# An antibody Fv against the FAD-binding domain of nitrate reductase

The starting design was an antibody Fv that rested both its heavy chain (HC) and light chain (LC) on the FAD-binding domain of Pichia angusta NADPH nitrate reductase. All structures and outcomes here were predicted by a model, and none was measured.

Target: RKWHKITLAEKEVISSDSRIFKFDLEHSEQLSGLPTGKHLFLRLKDSSGKYVMRAYTPKSSNSLRGRLEILIKVYFPNREYPNGGIMTNLIENLQVGNQIEVKGPVGEFEYV

Starting design: VH: QVQLVQSGAEVKKPGASVKVSCKASGYTFTDYYINWMRQAPGQGLEWMGWIDADDGVTTYADKFQGRVTFTLDTSISTAYMELSRLRSDDTAVYYCARFHERKQALDYWGQGTLVTVSS VL: DVVMTQSPLSLPVTLGQPASISCRSSQSLVEGDEKSFLHWYLQKPGQSPQLLIYLESKRASGVPDRFSGSGSGTDFTLKISRVEAEDVGVYYCMQNFQTPPTFGQGTKLEIK

Here is the predicted structure of the unmutated complex.
Amino acid sequence: RKWHKITLAEKEVISSDSRIFKFDLEHSEQLSGLPTGKHLFLRLKDSSGKYVMRAYTPKSSNSLRGRLEILIKVYFPNREYPNGGIMTNLIENLQVGNQIEVKGPVGEFEYV
Amino acid sequence: QVQLVQSGAEVKKPGASVKVSCKASGYTFTDYYINWMRQAPGQGLEWMGWIDADDGVTTYADKFQGRVTFTLDTSISTAYMELSRLRSDDTAVYYCARFHERKQALDYWGQGTLVTVSS
Amino acid sequence: DVVMTQSPLSLPVTLGQPASISCRSSQSLVEGDEKSFLHWYLQKPGQSPQLLIYLESKRASGVPDRFSGSGSGTDFTLKISRVEAEDVGVYYCMQNFQTPPTFGQGTKLEIK
């Protein structure tokens, strides 16, 4: 199980705080069948060049041949919480052609 | 049972290097990040960085950048931390810990390795 | 860096009585509408730290239900409803919302 590079192909604005981020997969067959409601692990660099990694459960997801589309609510900074959602703001600031890393919902099950 | 077993205590002189091992068992080693922390005598905990056991990607705390190197030997499920150009204020117990991605927390820690740096 | 401030630093408690430990962060630890990236560890005498509470309020496996965590973005509390002899040690809060992860100074709990 490995990190896969995905490239932002399109960002569709749905509302003031919600976007569909459409990514091209590095190898189109590797993420097929990603289940709705399961978490992903996302890894990308912050402005200082350090990696941020988060378990992230998208509001919805769709994977088609060579594409992964993720509906994300962006948690913008505000006066009470000046950082907002660190991961979602890093994703919001991506430009078309930028890459991030993803891996599927594989790993150790949560202990009860 | 998840277990992290670290190498034994070390005594070093200033200017030397130390390499601490952290051998994992009871889980799939390459599925997790390994974090390194230290605790100076009578002091709190300080994070040094992490390494992804899958691909060796690292992040080092700024304080240690240029002096610390994390490496892996995945064939024996072992992570290593090497700290160079030791100073007396590097005297501490050094810990490895596993990062659990769903918990976003360090859920299992090694027993610690005392490194003493004295002239 | 995010500064984590614990109080009290020394906590003598009568066996069987409740205990409460406060932790304050210099900035919000909330990512979106998720729980805060705030965790609690116990370091018993002569031992390495062990995870007690993760993501503000979730108990780690094997942790008794007399331990509970709560908080709001910047102010967090660990409560022990009934202190037992085995609870002696130093309690640390820790944030990994922002790199570098940082720990509080520790609260030494002792039976008086």
């Amino acid at each position: 199980r490995k990190w896969h590079k995905i490239t932002l192909a399109e960002k569709e604005v749905i509302s003031s705080d919600s976007r569909i981020f459409k990514f091209d997969l590095e190898h189109s067959e590797q993420l097929s069948g990603l289940p709705t409601g399961k978490h992903l692990f996302l890894r990308l660099k912050d402005s200082s060049g350090k990696y941020v990694m988060r378990a992230y459960t998208p509001k919805s997801s769709n994977s088609l041949r060579g594409r992964l589309e993720i509906l994300i609510k962006v948690y913008f900074p505000n006066r009470e919480y000046p950082n907002g959602g660190i991961m979602t703001n890093l994703i919001e600031n991506l430009q078309v052609g930028n890459q991030i890393e993803v891996k599927g919902p594989v790993g150790e099950f949560e202990y009860v | 049972q998840v277990q992290l077993v670290q190498s034994g205590a070390e005594v070093k002189k200033p200017g030397a290097s130390v390499k601490v091992s952290c051998k994992a068992s009871g889980y799939t080693f390459t599925d997790y990040y390994i974090n390194w922390m230290r605790q100076a005598p009578g002091q709190g905990l300080e994070w040094m960085g992490w390494i992804d056991a899958d691909d060796g990607v690292t992040t080092y705390a700024d304080k240690f950048q240029g002096r610390v190197t994390f490496t892996l030997d995945t064939s024996i499920s072992t992570a290593y931390m090497e700290l160079s150009r030791l100073r007396s204020d590097d005297t501490a117990v050094y810990y490895c810990a596993r990062f659990h991605e769903r918990k976003q927390a360090l859920d299992y820690w090694g027993q610690g390795t005392l490194v003493t740096v004295s002239s | 860096d995010v500064v984590m401030t614990q109080s009290p630093l020394s906590l003598p408690v009568t066996l069987g009585q409740p205990a409460s430990i406060s932790c304050r962060s210099s900035q919000s630890l909330v990512e979106g509408d998720e729980k805060s990236f705030l965790h609690w560890y116990l370091q018993k005498p002569g031992q390495s730290p062990q995870l007690l509470i993760y993501l503000e309020s979730k108990r780690a496996s094997g942790v008794p239900d007399r331990f509970s965590g709560s908080g709001s973005g910047t102010d967090f509390t660990l409560k022990i409803s009934r202190v037992e002899a085995e609870d002696v040690g130093v309690y640390y809060c820790m944030q990994n919302f922002q790199t570098p992860p940082t720990f509080g100074q520790g609260t030494k709990l002792e039976i008086k």

Numbering is sequential along each chain, and residues without an HC or LC prefix are the target's. Acidic side chains met a basic surface: HC D52 and HC D55 paired with R43, HC E101 with K103, and LC E31 with R54. Each round mutated the parent, the best design so far, which stayed unchanged unless stated.

## HC CDR3 and the surface around H39

Round 1 changed HC R to A at position 102 and HC Q to E at position 104. The arginine had hydrogen-bonded to H39, and the glutamine had rested against R54. Predicted affinity increased, and this became the parent. In a shifted pose, HC A102 lay against G107 and E108, while HC E104 hydrogen-bonded to the A55 backbone. Reduced bulk, the new bond or both may have helped.

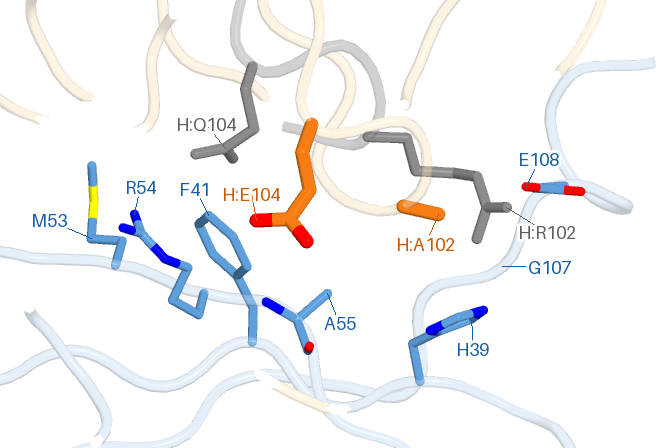
HC R102A and Q104E near H39, A55 and G107, with old side chains gray, new ones orange and target residues blue. Each close-up shows one of several predicted models, with close polar atoms joined by dashes; the text goes by what most predictions agree on, which may be fewer bonds.

Round 2 changed HC A to P at position 53, HC A to R at 102 and LC E to V at 56. Only HC A102 had steady contacts, with G107 and E108. The variant underperformed in silico. Arginine regained H39, but the HC D52 salt bridge to R43 disappeared, perhaps a poor exchange.

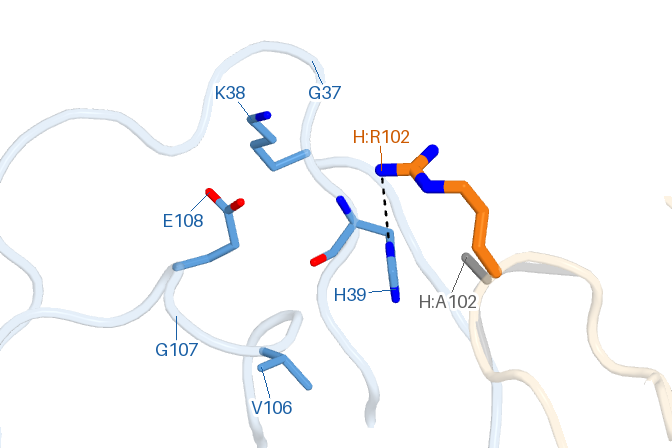
HC A102R near H39, G107 and E108.

## Both chains along the Y51 to A55 strand

Round 3 changed LC V to I at position 30 and LC E to D at both 31 and 34. LC V30 had touched Y75, LC E31 had held R54 and the I86 to T88 backbone, and LC E34 had grazed K73 and Y75. Predicted affinity was essentially unchanged. LC D31 kept the salt bridge and backbone bonds, suggesting that either acid could reach.

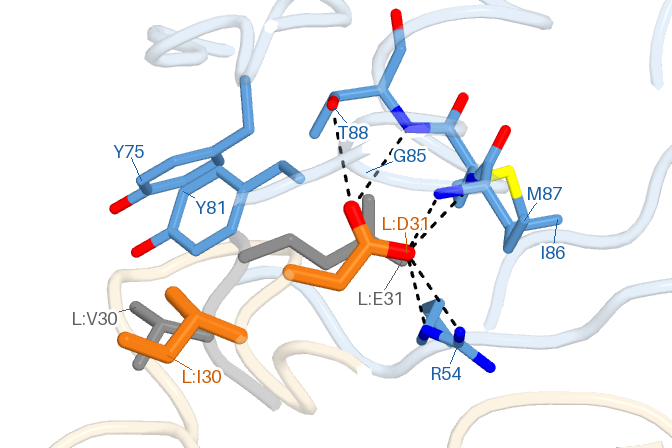
LC E31D and V30I near R54, Y75 and I86.

Round 4 changed HC Y to F at position 33, HC E to D at 104 and LC E to A at 56. The tyrosine had touched W3 and M53, HC E104 had bonded to A55, and LC E56 had no steady partner. Predicted affinity fell sharply, and no reliable pose emerged. The shorter acid may have missed A55, though the lost hydroxyl could also have mattered.

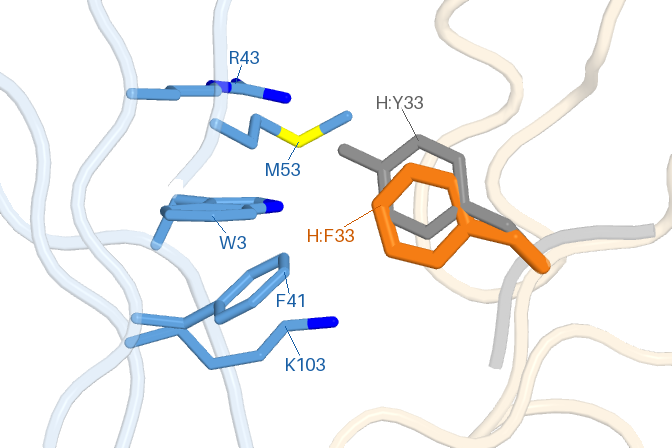
HC Y33F near W3, R43 and M53.

Round 5 changed HC V to E at position 57, against Y51, and LC K to N at 58, which had paired with E108. The design slightly outperformed the parent in silico and replaced it. HC E57 still touched Y51, while LC N58 made no lasting contact. These contacts did not explain the gain.

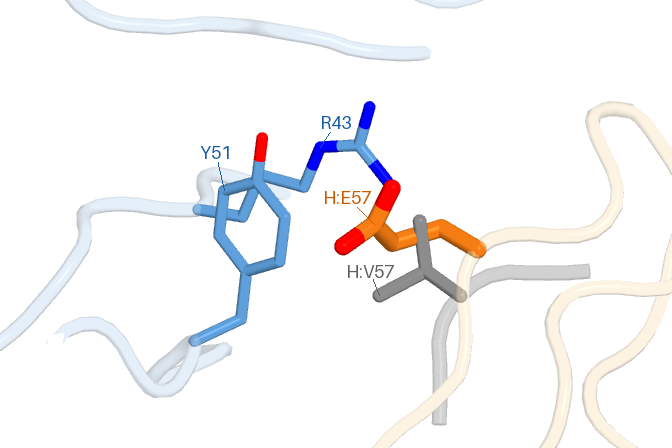
HC V57E near R43 and Y51.

Round 6 changed LC V to Y at position 30 and LC E to V at 34. Both had contacted Y75, and the glutamate had paired with K73. Predicted affinity decreased. The pose moved, placing the tyrosine against Y81, G84 and G85 and costing HC contacts with W3 and M53. Added bulk or the lost salt bridge may have been responsible.

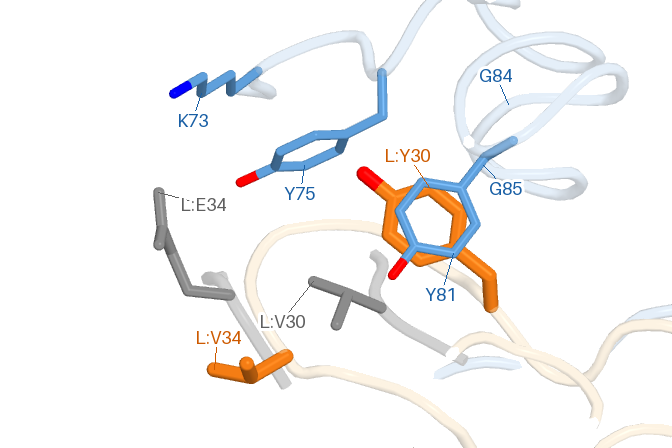
LC V30Y and E34V near K73, Y75 and Y81.

Round 7 changed HC E to K at position 57, against Y51, and LC E to G at 34, the partner of K73. The pair was expected to reduce affinity. Lysine bonded to Y51 and the target's E101 but approached R43, and glycine lost K73. Both changes plausibly weakened the charge match.

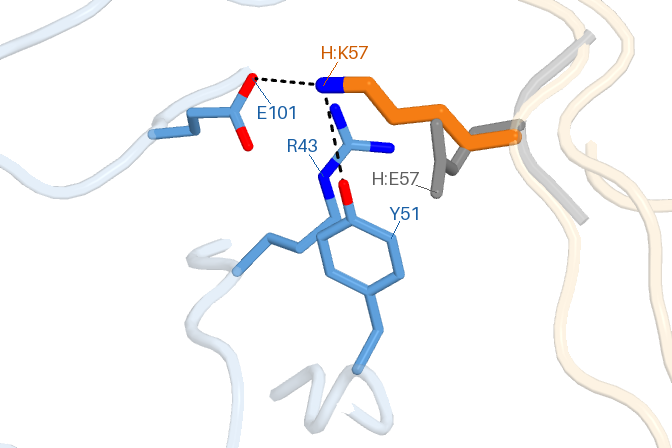
HC E57K near the target's R43, Y51 and E101.

## R54, A55 and the helix starting at I86

Round 8 changed HC D to M at position 52, LC E to I at 31 and LC F to S at 97. The aspartate had held W3 and R43, and both LC residues had engaged R54 and the helix. The variant underperformed badly in silico and could not be placed reliably. Removing two anchoring carboxylates was a likely cause, although no mutation was isolated.

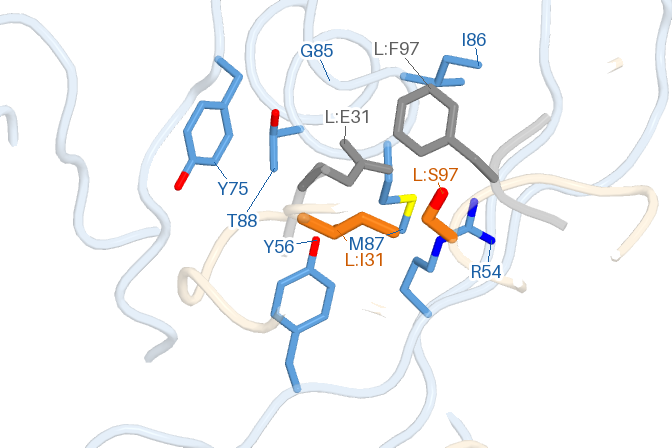
LC E31I and F97S near R54, G85 and I86.

Round 9 changed LC V to I at position 30, LC E to D at 31 and LC F to L at 37. The valine had touched Y75, the glutamate R54 and the helix, and the phenylalanine R54. Predicted affinity rose, and all three were carried forward. Those contacts persisted, and LC D33 now reached Y56 and the T57 backbone. The smaller side chains at LC 31 and 37 may have let the loop settle. Round 3 shared two of these mutations without gain, but differed in too many ways to single out leucine.

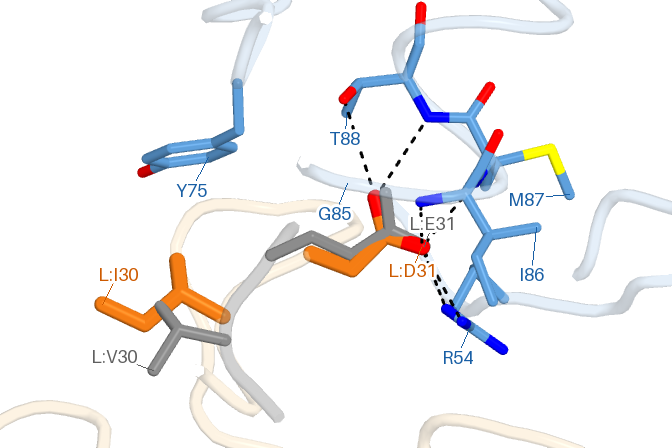
LC E31D and V30I near R54, Y75 and T88.

Round 10 changed HC E to L at position 104, LC S to F at 28 and LC D to L at 31. The acids had bonded to A55 and the helix, respectively, and the serine had touched Y81. A large decrease in predicted affinity followed. The Fv shifted, LC L31 moved to A55 and Y56, and the R43 salt bridges broke. Leucine side chains cannot accept hydrogen bonds, which probably unseated the binder.

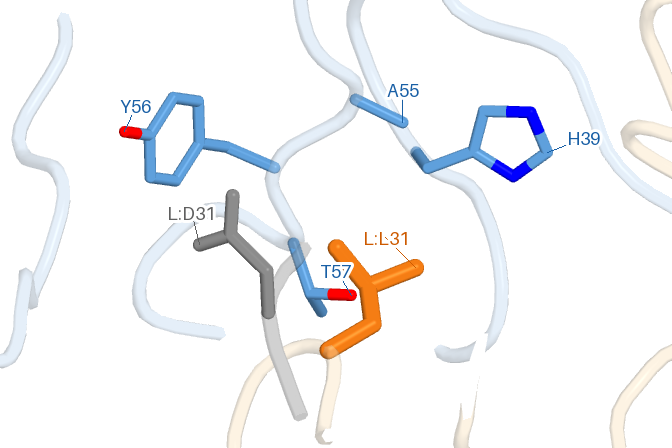
LC D31L near A55 and Y56, with the old binder overlaid on the new pose.

Round 11 changed LC E to A at position 56 and LC T to S at 99, neither in steady contact. The variant roughly matched the parent in silico. Serine only brushed K50 and alanine found no partner, suggesting that both positions were peripheral.

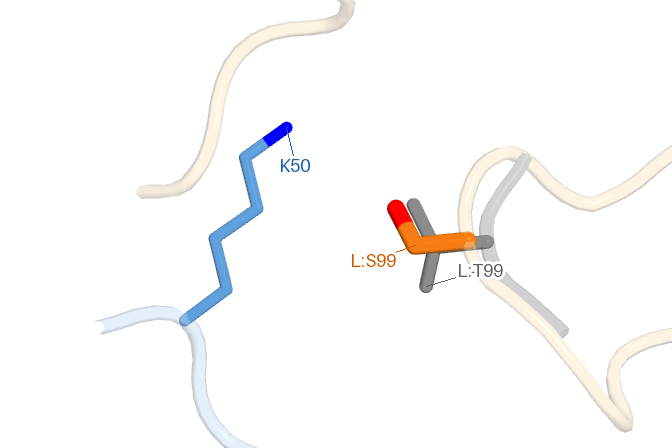
LC T99S near K50.

Round 12 changed HC E to M at position 104, against R54 and A55, and LC F to L at 97, against R54, G85 and I86. Predicted affinity dropped steeply, with no dependable pose. Methionine probably could not replace the carboxylate's bond to A55, though the lost ring might have contributed.

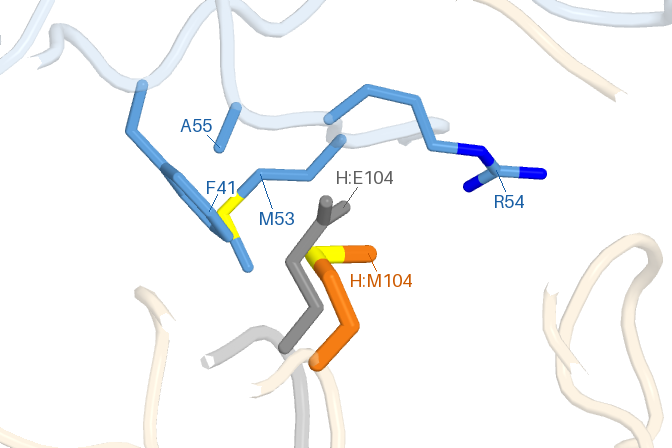
HC E104M near R54 and A55.

Round 13 changed LC D to Y at position 31, the partner of R54 and the helix, and LC Q to D at 98, against I86. The design greatly underperformed in silico, and its placement was uncertain. A helix's first turn exposes backbone NH groups that suit a carboxylate, so tyrosine was probably a poor substitute.

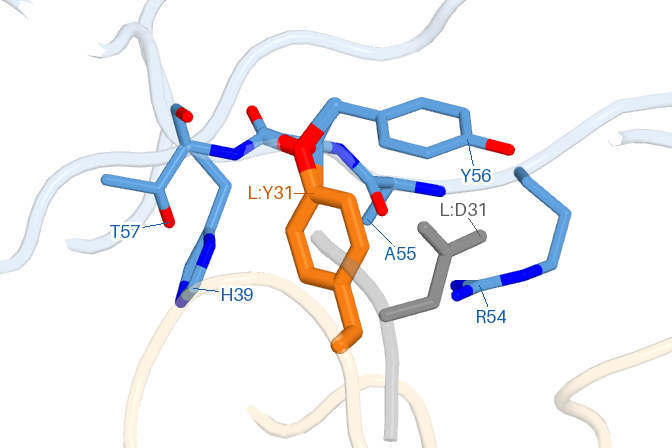
LC D31Y near R54 and Y56, with the old binder overlaid on the new pose.

## The R1 and E110 edge and the LC loops

Round 14 changed HC D to W at position 31, which had paired with R1, and LC I to Y at 30, against Y75. Predicted affinity declined. Both rings kept those neighbors, but salt bridges to R1 and R43 vanished, possibly reflecting lost charge and added bulk.

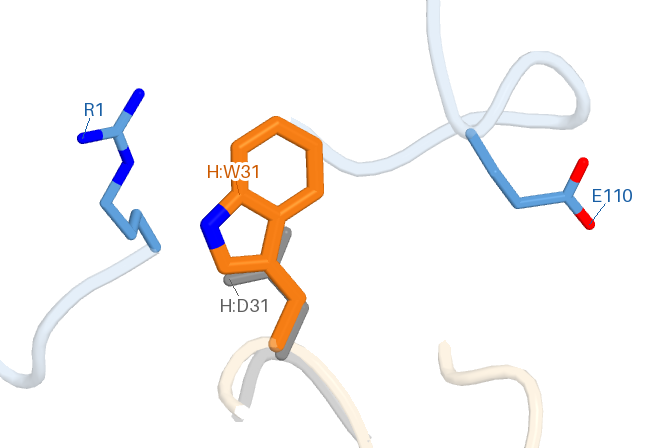
HC D31W near R1 and E110.

Round 15 changed HC Y to T at position 108, which had grazed E110, and LC F to Y at 97, against R54, G85 and I86. The variant underperformed in silico. LC Y97 added hydrogen bonds to the G84 and I86 backbone, but HC D55 lost R43. The new bonds may not have repaid losses elsewhere.

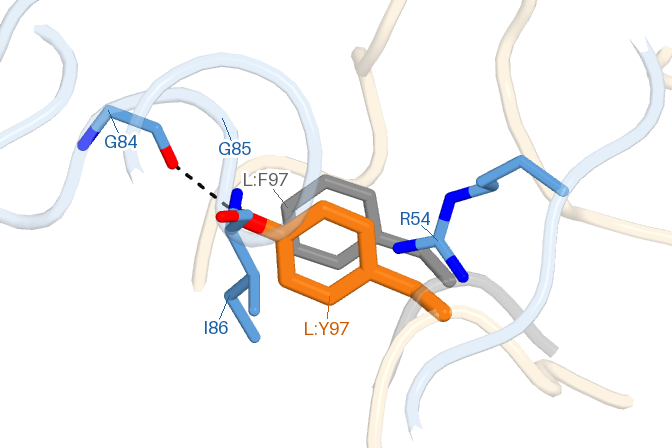
LC F97Y near R54, G84 and I86.

Round 16 changed HC D to S at position 55, HC E to M at 104 and LC D to E at 31. These had held R43, A55 and the helix, respectively. The combination was expected to reduce affinity greatly. LC E31 kept the helix bonds, but serine lost R43 and methionine merely skimmed F41 and M53, making the HC mutations the likelier cause.

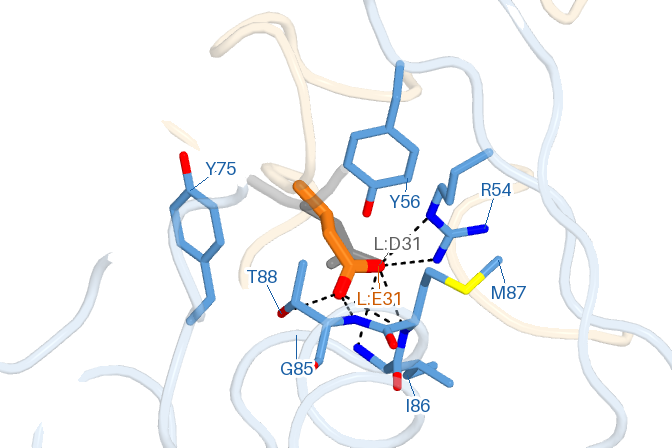
LC D31E near R54, I86 and T88.

Round 17 changed HC D to E at position 31, HC K to R at 103 and LC K to S at 35. The aspartate had paired with R1, while HC K103 had grazed E108, and LC K35 both H39 and A55. Predicted affinity decreased. The new HC residues added bonds to the R1 and E108 backbone and LC D33 lost T57, leaving no clear explanation.

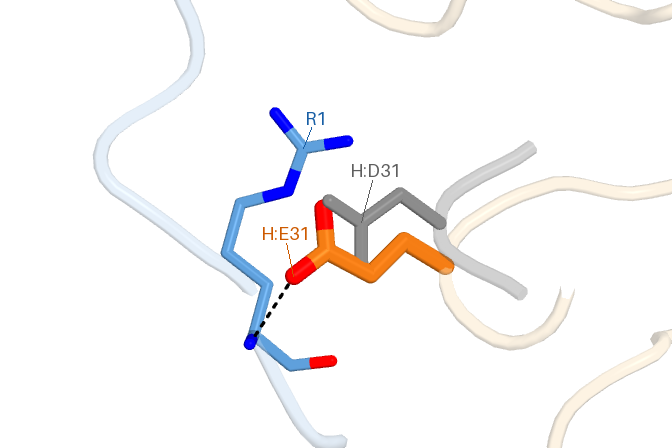
HC D31E near R1.

Round 18 changed LC D to E at position 31, LC L to F at 37 and LC N to K at 58. The first had held R54 and the helix, the second had touched R54, and the third had no steady partner. These reversions underperformed in silico. The main contacts survived, but LC D33 lost Y56 and T57, again suggesting that smaller residues seated this loop better.

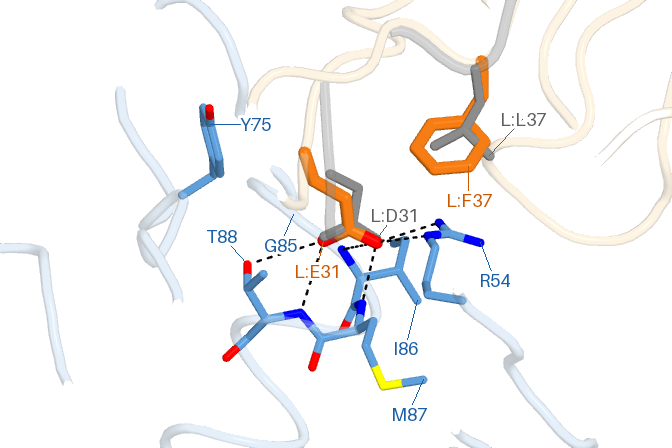
LC D31E and L37F near R54, Y75 and M87.

Round 19 changed LC I to V at position 30, against Y75, and LC F to L at 97, against R54, G85 and I86. Predicted affinity held about level. Valine kept Y75, and leucine retained the backbone bond to R54. The ring thus seemed dispensable, pointing to HC M104 as the trouble in round 12.

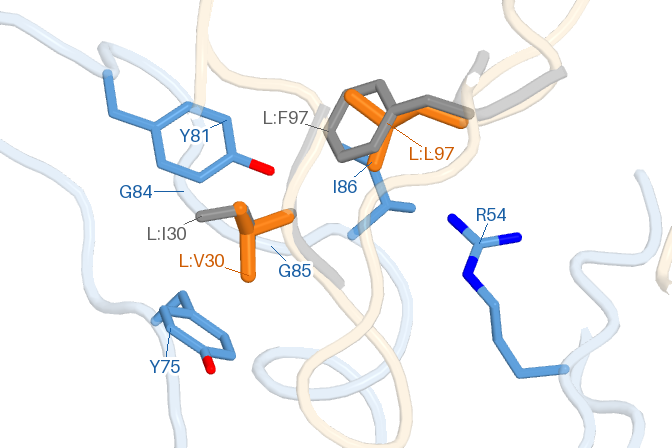
LC F97L and I30V near R54, Y75 and Y81.

## The whole interface

The best design came from round 9. It far outperformed the start in silico, with a moderately confident predicted interface. It carried E57, A102 and E104 on HC, and I30, D31, L37 and N58 on LC.

Final design: VH: QVQLVQSGAEVKKPGASVKVSCKASGYTFTDYYINWMRQAPGQGLEWMGWIDADDGETTYADKFQGRVTFTLDTSISTAYMELSRLRSDDTAVYYCARFHEAKEALDYWGQGTLVTVSS VL: DVVMTQSPLSLPVTLGQPASISCRSSQSLIDGDEKSLLHWYLQKPGQSPQLLIYLESNRASGVPDRFSGSGSGTDFTLKISRVEAEDVGVYYCMQNFQTPPTFGQGTKLEIK

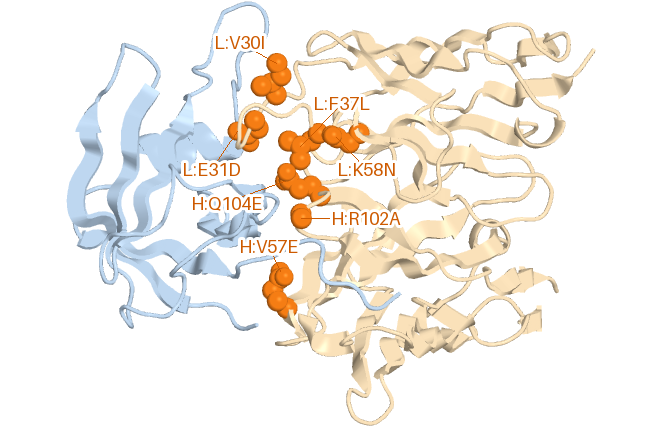
The final complex, with the target pale blue, the binder pale orange and mutated side chains as orange spheres.

The predictions favored carboxylates facing the target's backbone and basic residues: at LC 31 for R54 and the I86 to T88 helix, a glutamate at HC 104 for A55, and aspartates at HC 52 and 55 for R43. Around these, they favored alanine at HC 102, valine or isoleucine at LC 30, LC D31 together with LC L37, and phenylalanine or leucine at LC 97.

They disfavored hydrophobic replacements for the anchoring acids most strongly, and also tyrosine at LC 30, lysine beside R43 and loss of the acid at LC 34. Because mutations always came in groups, each preference remains an inference.